Computed binding of antibody Fv variants to an AraC effector-binding domain-containing protein

Target, AraC effector-binding domain-containing protein (possibly one domain of the full protein): MVDGPRIVSKPASHYVGIRVVTPFRGMFAVRDKLMNELYAWLDRRSVPDIGPTFFRLHVIDMDGPMDVEVGVVTQEALEGDDRVRAGVLPAGRYAGLTYVNHARRANRTLLEWVRDNGITFDRWDGAAGDHFACRYEAYLTDPRSERMKTKWRVELNILLADDSA
Starting antibody Fv, heavy chain (HC) then light chain (LC), each numbered sequentially: VH: EVKLVESGGGLVQPGGSLSLSCAASGFDFSGYYMTWVRQPPGKALEWLALILDPDFGETTEYSASVKGRFTISRDNSQSILYLQMNALRAEDSATYYCTRSESEDYDFDYWGQGTTLTVSS VL: DIQMTQSPASLSVSVGETVTITCRATKNVDFYLAWYQQKQGRSPQLLVYAAKYLNDGVPSRFSGSGSGTQFSLRINSLQSEDFGNYYCQHYDYAPYTFGGGTKLEIK

Computed backbone of the complex, before any changes:
Amino acid sequence: MVDGPRIVSKPASHYVGIRVVTPFRGMFAVRDKLMNELYAWLDRRSVPDIGPTFFRLHVIDMDGPMDVEVGVVTQEALEGDDRVRAGVLPAGRYAGLTYVNHARRANRTLLEWVRDNGITFDRWDGAAGDHFACRYEAYLTDPRSERMKTKWRVELNILLADDSA
Amino acid sequence: EVKLVESGGGLVQPGGSLSLSCAASGFDFSGYYMTWVRQPPGKALEWLALILDPDFGETTEYSASVKGRFTISRDNSQSILYLQMNALRAEDSATYYCTRSESEDYDFDYWGQGTTLTVSS
Amino acid sequence: DIQMTQSPASLSVSVGETVTITCRATKNVDFYLAWYQQKQGRSPQLLVYAAKYLNDGVPSRFSGSGSGTQFSLRINSLQSEDFGNYYCQHYDYAPYTFGGGTKLEIK
């Protein structure tokens, strides 16, 4: 873990992404395939993205399908297509941390820190599983430039509930 | 169909060396973590060594019981996992299993049939 | 290192009974816990991953539960093909240790 748990206010970010429903098991292989597909799409359109690349978890259901998205932050809203769609990482307060390797420990550290400090995520239980308004990992080390995942700096971010909830 | 087939087991004297191999088929080998697990006769399973896929630098992990004596490696072009075993001891006598995990997971979803090593004077 | 303690070591039961096997970790492993079945003379097979989720093809009479340091495998309406050895294994961080096993014998 490089930088410990913290709360950061973030502005909204535009992105283009590919969102799929996939089983929990093997979802990281799906992420990698989607990254490559998205990069090829950007190259074909000569899109100058600003990054980072990220992996967003919309719905978590470890027994059923996960609703996940791979995206790349862009300078402005772009028109997508049936497969690659425009989206927004919402503005708001995020709990987050930065890590290199050991993703499971990093995720556990953040979740325990938020719980221990009485902080509430913008999340809800639904029929499809555990829904998050915005939960994502941003790859601060560009996957296109560094193939070695053990060297990736990764920023974990989870949107917090509003104070007036 | 996912298949893992271990080979190379046999009888070795204490202090000897032996190399095991595991031929993989039916899946994209280079996208998976690979592990060796052993089981002495009538005893529990023992995790031995793990090698990650190339995107994780094929980083290795070893149990304390074999670290420094055993070397796990993989040939992704041939889809073969290896275990080089040196300085063998009687307590290394076991059936050795090859198994795999999804990338970034460490439970073992497919196992080979095993190959038996006996270390005896 | 995380040690896994499994109980009972052996159990003799009749077809149709319900059994529970337990597994205790010396440290919190969240839900990173798997269960394996090994029939005599055979290699292990994954039954449960992430503490409670059945691997493909595993009958619904099997169920896993627990989190943190305490886990259980339950077999409802035991069948003759269920006899053999059962192992838990944590997969939080290396070393990825197994429990000592439970031998399930059918009366």
All structures and outcomes below are computational predictions, the latter taken from how a model scored each interface; nothing was measured.

1. The first variant carried three changes to the starting design, the first incumbent: HC Gly57 to Met in CDR-H2, and LC Asp92 to Tyr and LC Tyr93 to Leu in CDR-L3. The starting antibody was not placed reliably on the target, so the contacts of the old residues could not be read. The variant scored below the incumbent, which was retained. Its own placement was equally uncertain. One possible factor is the loss of a negative charge at LC 92, since the target is rich in arginine, but the three changes were not separated.

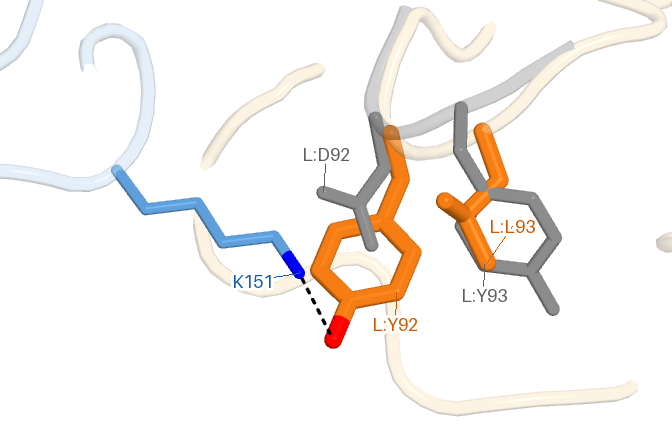
Close-up of LC Asp92 to Tyr and LC Tyr93 to Leu near target Lys151, with the old side chains in gray, the new ones in orange and the target in blue; the old binder is laid onto the new pose. Throughout, dashed lines are the polar contacts of just the one model drawn; a bond that most other predictions lack is treated as absent in the text.

2. The next variant combined HC Asp55 to Trp in CDR-H2, HC Glu104 to Tyr in CDR-H3 and LC Tyr91 to Gln in CDR-L3. What the original residues touched was again unknown. The changes were predicted to diminish binding, and the starting design stayed in place. No dependable contacts emerged for the new residues. Two acids were lost together, which may matter against a basic target surface, though the pose could not confirm it.

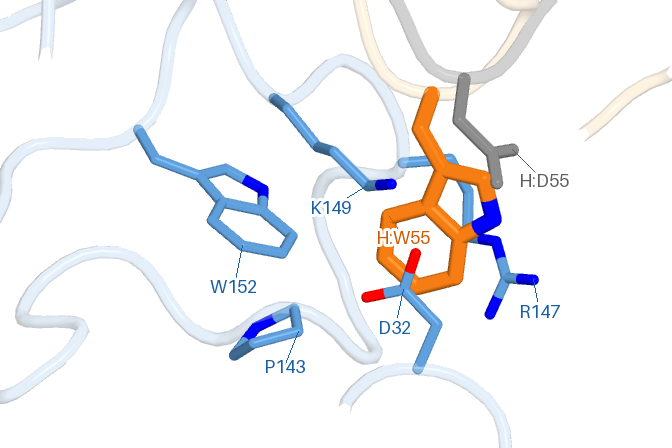
Close-up of HC Asp55 to Trp, with target Asp32, Pro143, Arg147, Lys149 and Trp152 drawn.

3. Here HC Phe56 in CDR-H2 became His, HC Ser103 in CDR-H3 became Pro, and LC Tyr96 in CDR-L3 became Phe. The prior contacts of all three remained unresolved. This variant, too, scored below the incumbent and was set aside. The new residues could not be assigned contacts either. His is smaller and more polar than Phe, and Pro is more rigid than Ser, but nothing in the prediction showed which change, if any, was responsible.

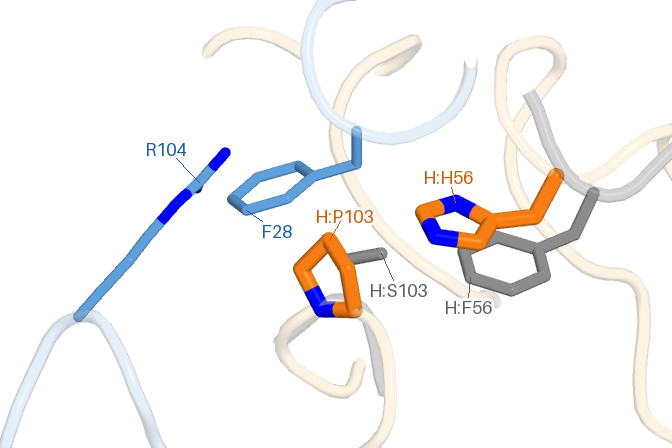
Close-up of HC Phe56 to His and HC Ser103 to Pro, with target Phe28 and Arg104 drawn and the old binder laid onto the new pose.

4. A single change followed: HC Glu104 to Val, in CDR-H3. The role of Glu104 in the starting design could not be seen. The variant was predicted to diminish binding, and this time the loss belonged to one substitution. The incumbent was unchanged. Although Val104 had no reliable contacts, the likely reason is charge: Val cannot pair with a basic target residue as Glu can.

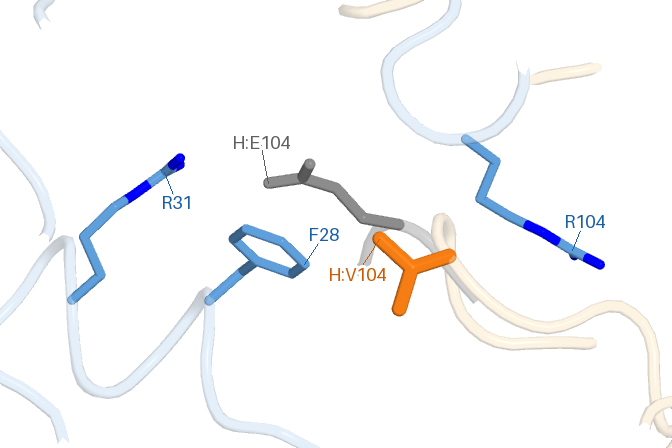
Close-up of HC Glu104 to Val, with target Phe28, Arg31 and Arg104 drawn.

5. Three light-chain changes were made to the starting design: LC Val29 to Asp and LC Tyr32 to Arg, both in CDR-L1, and LC Tyr91 to Phe in CDR-L3. Their earlier contacts were not defined. Predicted binding fell, and the incumbent was kept. The new side chains had no trustworthy placement. Arg at LC 32 would add positive charge facing an already basic protein, a plausible but unproven cost.

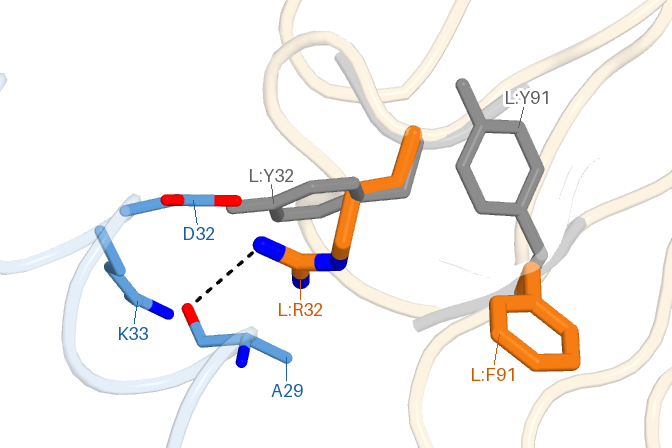
Close-up of LC Tyr32 to Arg and LC Tyr91 to Phe, with target Ala29, Asp32 and Lys33 drawn and the old binder laid onto the new pose.

6. The light chain was altered again, with LC Asp30 to Asn in CDR-L1, LC Tyr53 to Arg in CDR-L2 and LC Tyr91 to Arg in CDR-L3. The original residues' contacts were still unknown. The variant scored below the incumbent and was not carried forward. Its contacts could not be read. One negative charge was removed and two positive ones were added, a shift that would be expected to suit an arginine-rich target poorly.

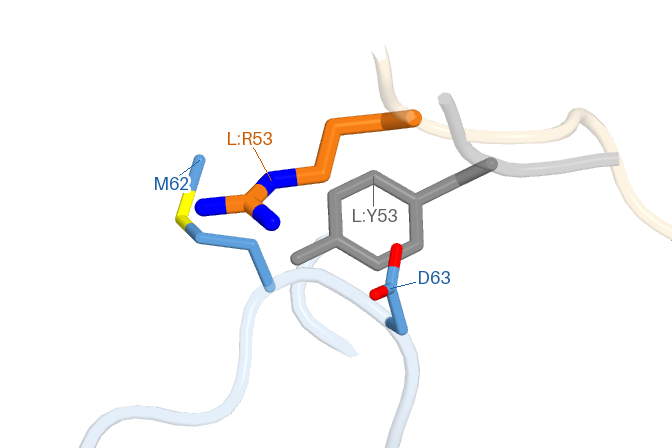
Close-up of LC Tyr53 to Arg, with target Met62 and Asp63 drawn.

7. This variant joined HC Phe56 to Ile in CDR-H2, HC Asp105 to Glu in CDR-H3 and LC Tyr93 to Phe in CDR-L3. As before, no contacts could be given for the residues replaced. The combination was predicted to diminish binding, leaving the starting design as the incumbent. The new residues were no better resolved. Ile lacks the aromatic ring of Phe, and Phe lacks the hydroxyl of Tyr; either loss might have contributed.

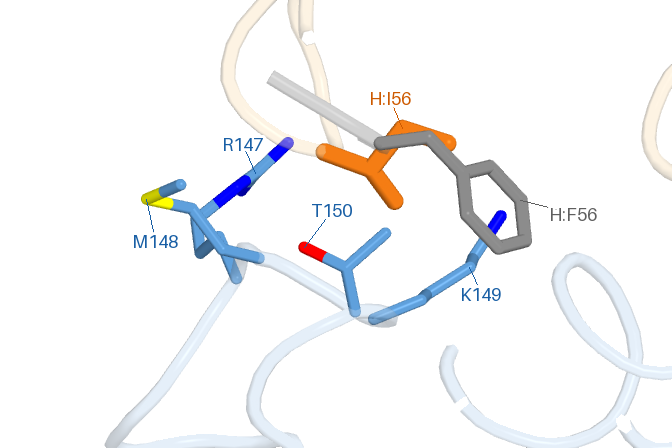
Close-up of HC Phe56 to Ile, with target Arg147, Met148, Lys149 and Thr150 drawn.

8. HC Asp105 to Glu was made again, now with HC Glu102 to Leu, also in CDR-H3, and LC Tyr53 to Gly in CDR-L2. The starting contacts were undefined at all three positions. The variant scored far above the starting design and became the incumbent. Its pose was now clear enough to read: HC Glu105 packed against target Arg25 and its side chain hydrogen-bonded to the backbone of Gly26, HC Leu102 lightly touched Arg25 and Gly26, and LC Gly53 grazed Asp63. The longer acid at HC 105 plausibly helped, but Asp105 to Glu had also been part of variant 7, so it cannot be credited alone.

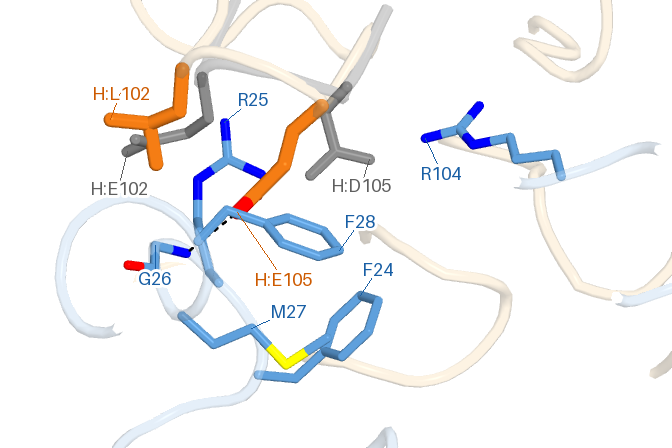
Close-up of HC Glu102 to Leu and HC Asp105 to Glu, with target Phe24, Arg25, Gly26, Met27, Phe28 and Arg104 drawn.

9. The new incumbent then received HC Phe56 to Ser in CDR-H2, HC Tyr106 to Phe in CDR-H3 and LC Tyr32 to Leu in CDR-L1. Before the changes, HC Phe56 lay against target Lys149 and Thr150, while HC Tyr106 and LC Tyr32 both packed on Arg104. The variant scored far below the incumbent, which was retained. The reliable placement was lost, so none of the new residues had readable contacts. Ser and Leu both remove aromatic surface, a likely part of the loss, though the three effects cannot be divided.

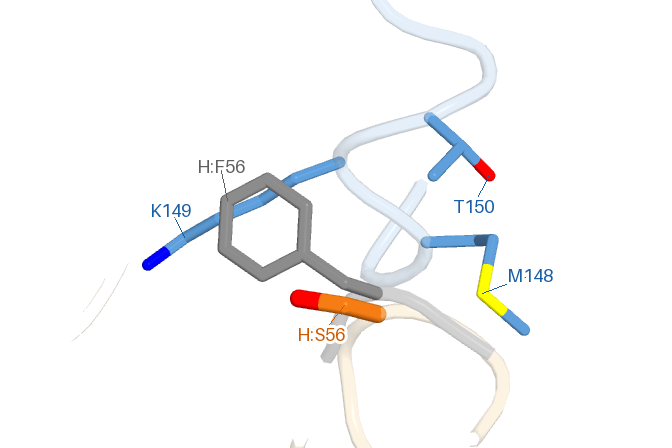
Close-up of HC Phe56 to Ser, with target Met148, Lys149 and Thr150 drawn and the variant laid onto the earlier design's pose.

10. A lone change was tested in CDR-L2, LC Asn55 to Asp. Asn55 had made only slight contact with target Arg25. The substitution was predicted to boost binding and was carried forward in a new incumbent. Asp55 formed a salt bridge with Arg25. The gain can be assigned to this change, and the opposite charges offer a simple explanation.

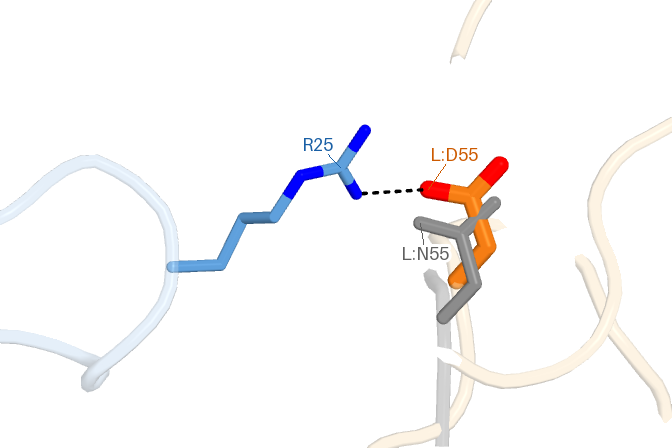
Close-up of LC Asn55 to Asp, with target Arg25 drawn.

11. Three changes were added: HC Gly31 to Ser in CDR-H1, HC Asp107 to Tyr in CDR-H3 and LC Tyr96 to Phe in CDR-L3. HC Asp107 had formed a salt bridge with target Arg25; the other two had no steady contact with the target. The variant scored below the incumbent and was dropped. HC Tyr107 packed on Arg25 instead, while HC Ser31 and LC Phe96 still made no steady contact. Exchanging a charge pair for packing may have cost something, but the changes at HC 31 and LC 96 came with it.

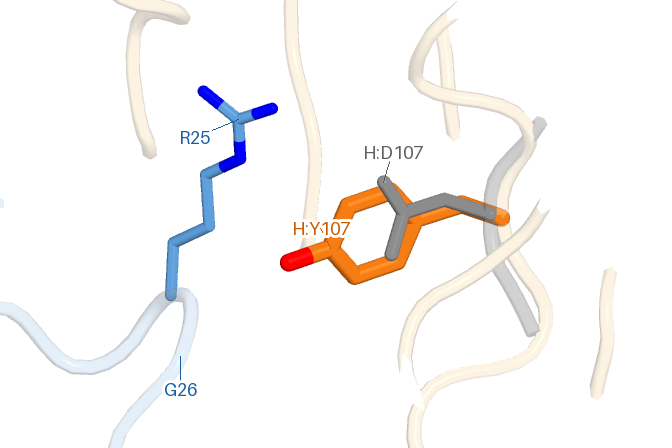
Close-up of HC Asp107 to Tyr, with target Arg25 and Gly26 drawn.

12. HC Asp107 to Tyr and LC Tyr96 to Phe were tried again, this time with HC Phe108 to Leu in CDR-H3 and with HC Gly31 left alone. The incumbent still had the Asp107 salt bridge to Arg25, and neither HC Phe108 nor LC Tyr96 touched the target steadily. This combination was predicted to boost binding and became the incumbent. HC Tyr107 now only brushed Arg25 and Gly26, LC Phe96 lightly met Arg104, and HC Leu108 remained without steady contact, while the unchanged HC Glu105 gained packing on Phe28. Compared with variant 11, either the presence of Leu108 or the absence of Ser31 could account for the reversal; the contacts do not decide between them.

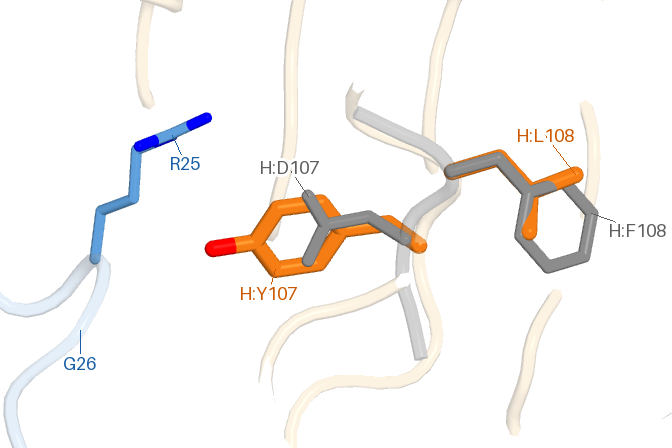
Close-up of HC Asp107 to Tyr and HC Phe108 to Leu, with target Arg25 and Gly26 drawn.

13. Two CDR-H2 changes, HC Leu52 to Gln and HC Pro54 to Lys, were combined with LC Gly53 to Leu in CDR-L2. HC Leu52 had no steady contact, HC Pro54 skimmed target Met148, and LC Gly53 just reached Asp63. The variant scored above the incumbent and replaced it. LC Leu53 packed on Phe24 and Asp63, HC Gln52 lightly touched Thr150, and HC Lys54 had no steady contact. Nearby, HC Phe56 shifted from Thr150 toward Asp32 and Arg147, and HC Asp55 exchanged its contacts with Lys149 for a hydrogen bond from its backbone to Arg147. Greater nonpolar contact from Leu53 is a reasonable explanation, though not an isolated one.

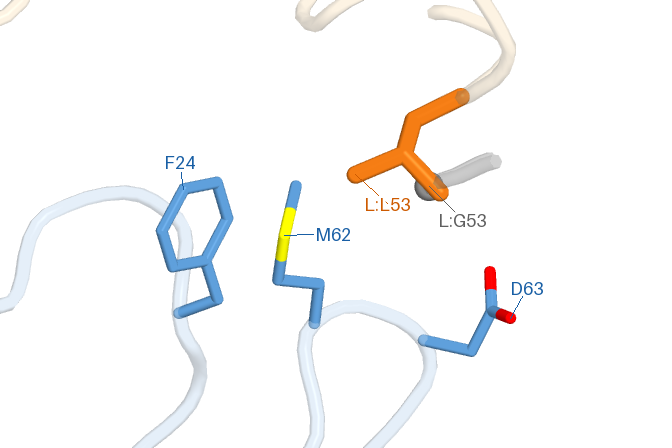
Close-up of LC Gly53 to Leu, with target Phe24, Met62 and Asp63 drawn.

14. The last variant changed HC Asp55 to Tyr in CDR-H2, HC Tyr107 to Leu in CDR-H3 and LC Leu53 to Thr in CDR-L2. In the incumbent, the backbone of HC Asp55 hydrogen-bonded to target Arg147, HC Tyr107 touched Arg25 lightly, and LC Leu53 packed on Phe24 and Asp63. The changes were predicted to diminish binding, and the incumbent stood. HC Tyr55 packed on Lys149 and bonded to it backbone to backbone, HC Leu107 packed on Arg25, and LC Thr53 hydrogen-bonded to Asp63 but no longer packed on Phe24. HC Glu105 gained contacts with Phe28 and Arg104, whereas HC Phe56 returned to Thr150 and lost Asp32, Arg147 and Trp152. The reduced nonpolar and aromatic contact may have outweighed the new bonds.

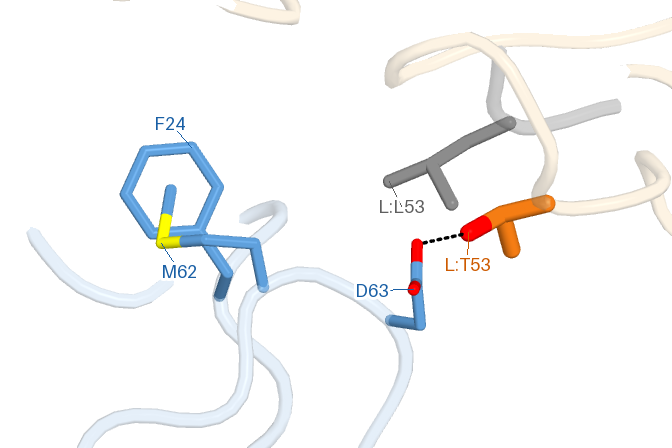
Close-up of LC Leu53 to Thr, with target Phe24, Met62 and Asp63 drawn.

The best design overall was variant 13, which scored far above the starting antibody and had a confidently predicted interface.
Final antibody Fv, HC then LC: VH: EVKLVESGGGLVQPGGSLSLSCAASGFDFSGYYMTWVRQPPGKALEWLALIQDKDFGETTEYSASVKGRFTISRDNSQSILYLQMNALRAEDSATYYCTRSLSEEYYLDYWGQGTTLTVSS VL: DIQMTQSPASLSVSVGETVTITCRATKNVDFYLAWYQQKQGRSPQLLVYAAKLLDDGVPSRFSGSGSGTQFSLRINSLQSEDFGNYYCQHYDYAPFTFGGGTKLEIK

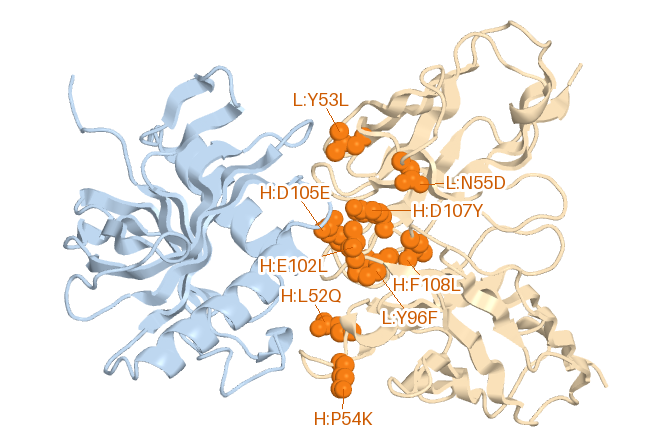
The whole final complex, with the target in pale blue, the binder in pale orange and the side chains that differ from the start shown as orange spheres.

Taken together, the predictions favor a binder that meets this basic surface with well-placed acids. The clearest cases are LC Asp55, which pairs with target Arg25 and improved the score on its own, and HC Glu104, which pairs with Arg31 and Lys149 and whose replacement by Val alone was unfavorable. HC Glu105 at Arg25 and Gly26, HC Asp109 at Arg25, and LC Asp30 and Asp92 at Arg108 fit the same pattern, with less direct evidence. Not every acid is essential: HC Asp107 gave way to Tyr in a better design, but also in a worse one.

Aromatic side chains are favored at HC Phe56, beside Asp32, Arg147, Lys149 and Trp152, and at HC Tyr106 and LC Tyr32, which pack on Arg104. Every replacement tried at these positions scored lower, always alongside other changes. LC 53 appears to suit a nonpolar side chain such as Leu, near Phe24, while the neighboring LC Lys52 pairs with Asp63. The predictions advise against removing the acid at HC 104 and, more tentatively, against adding positive charge at LC 32, 53 or 91 or trimming the aromatic residues.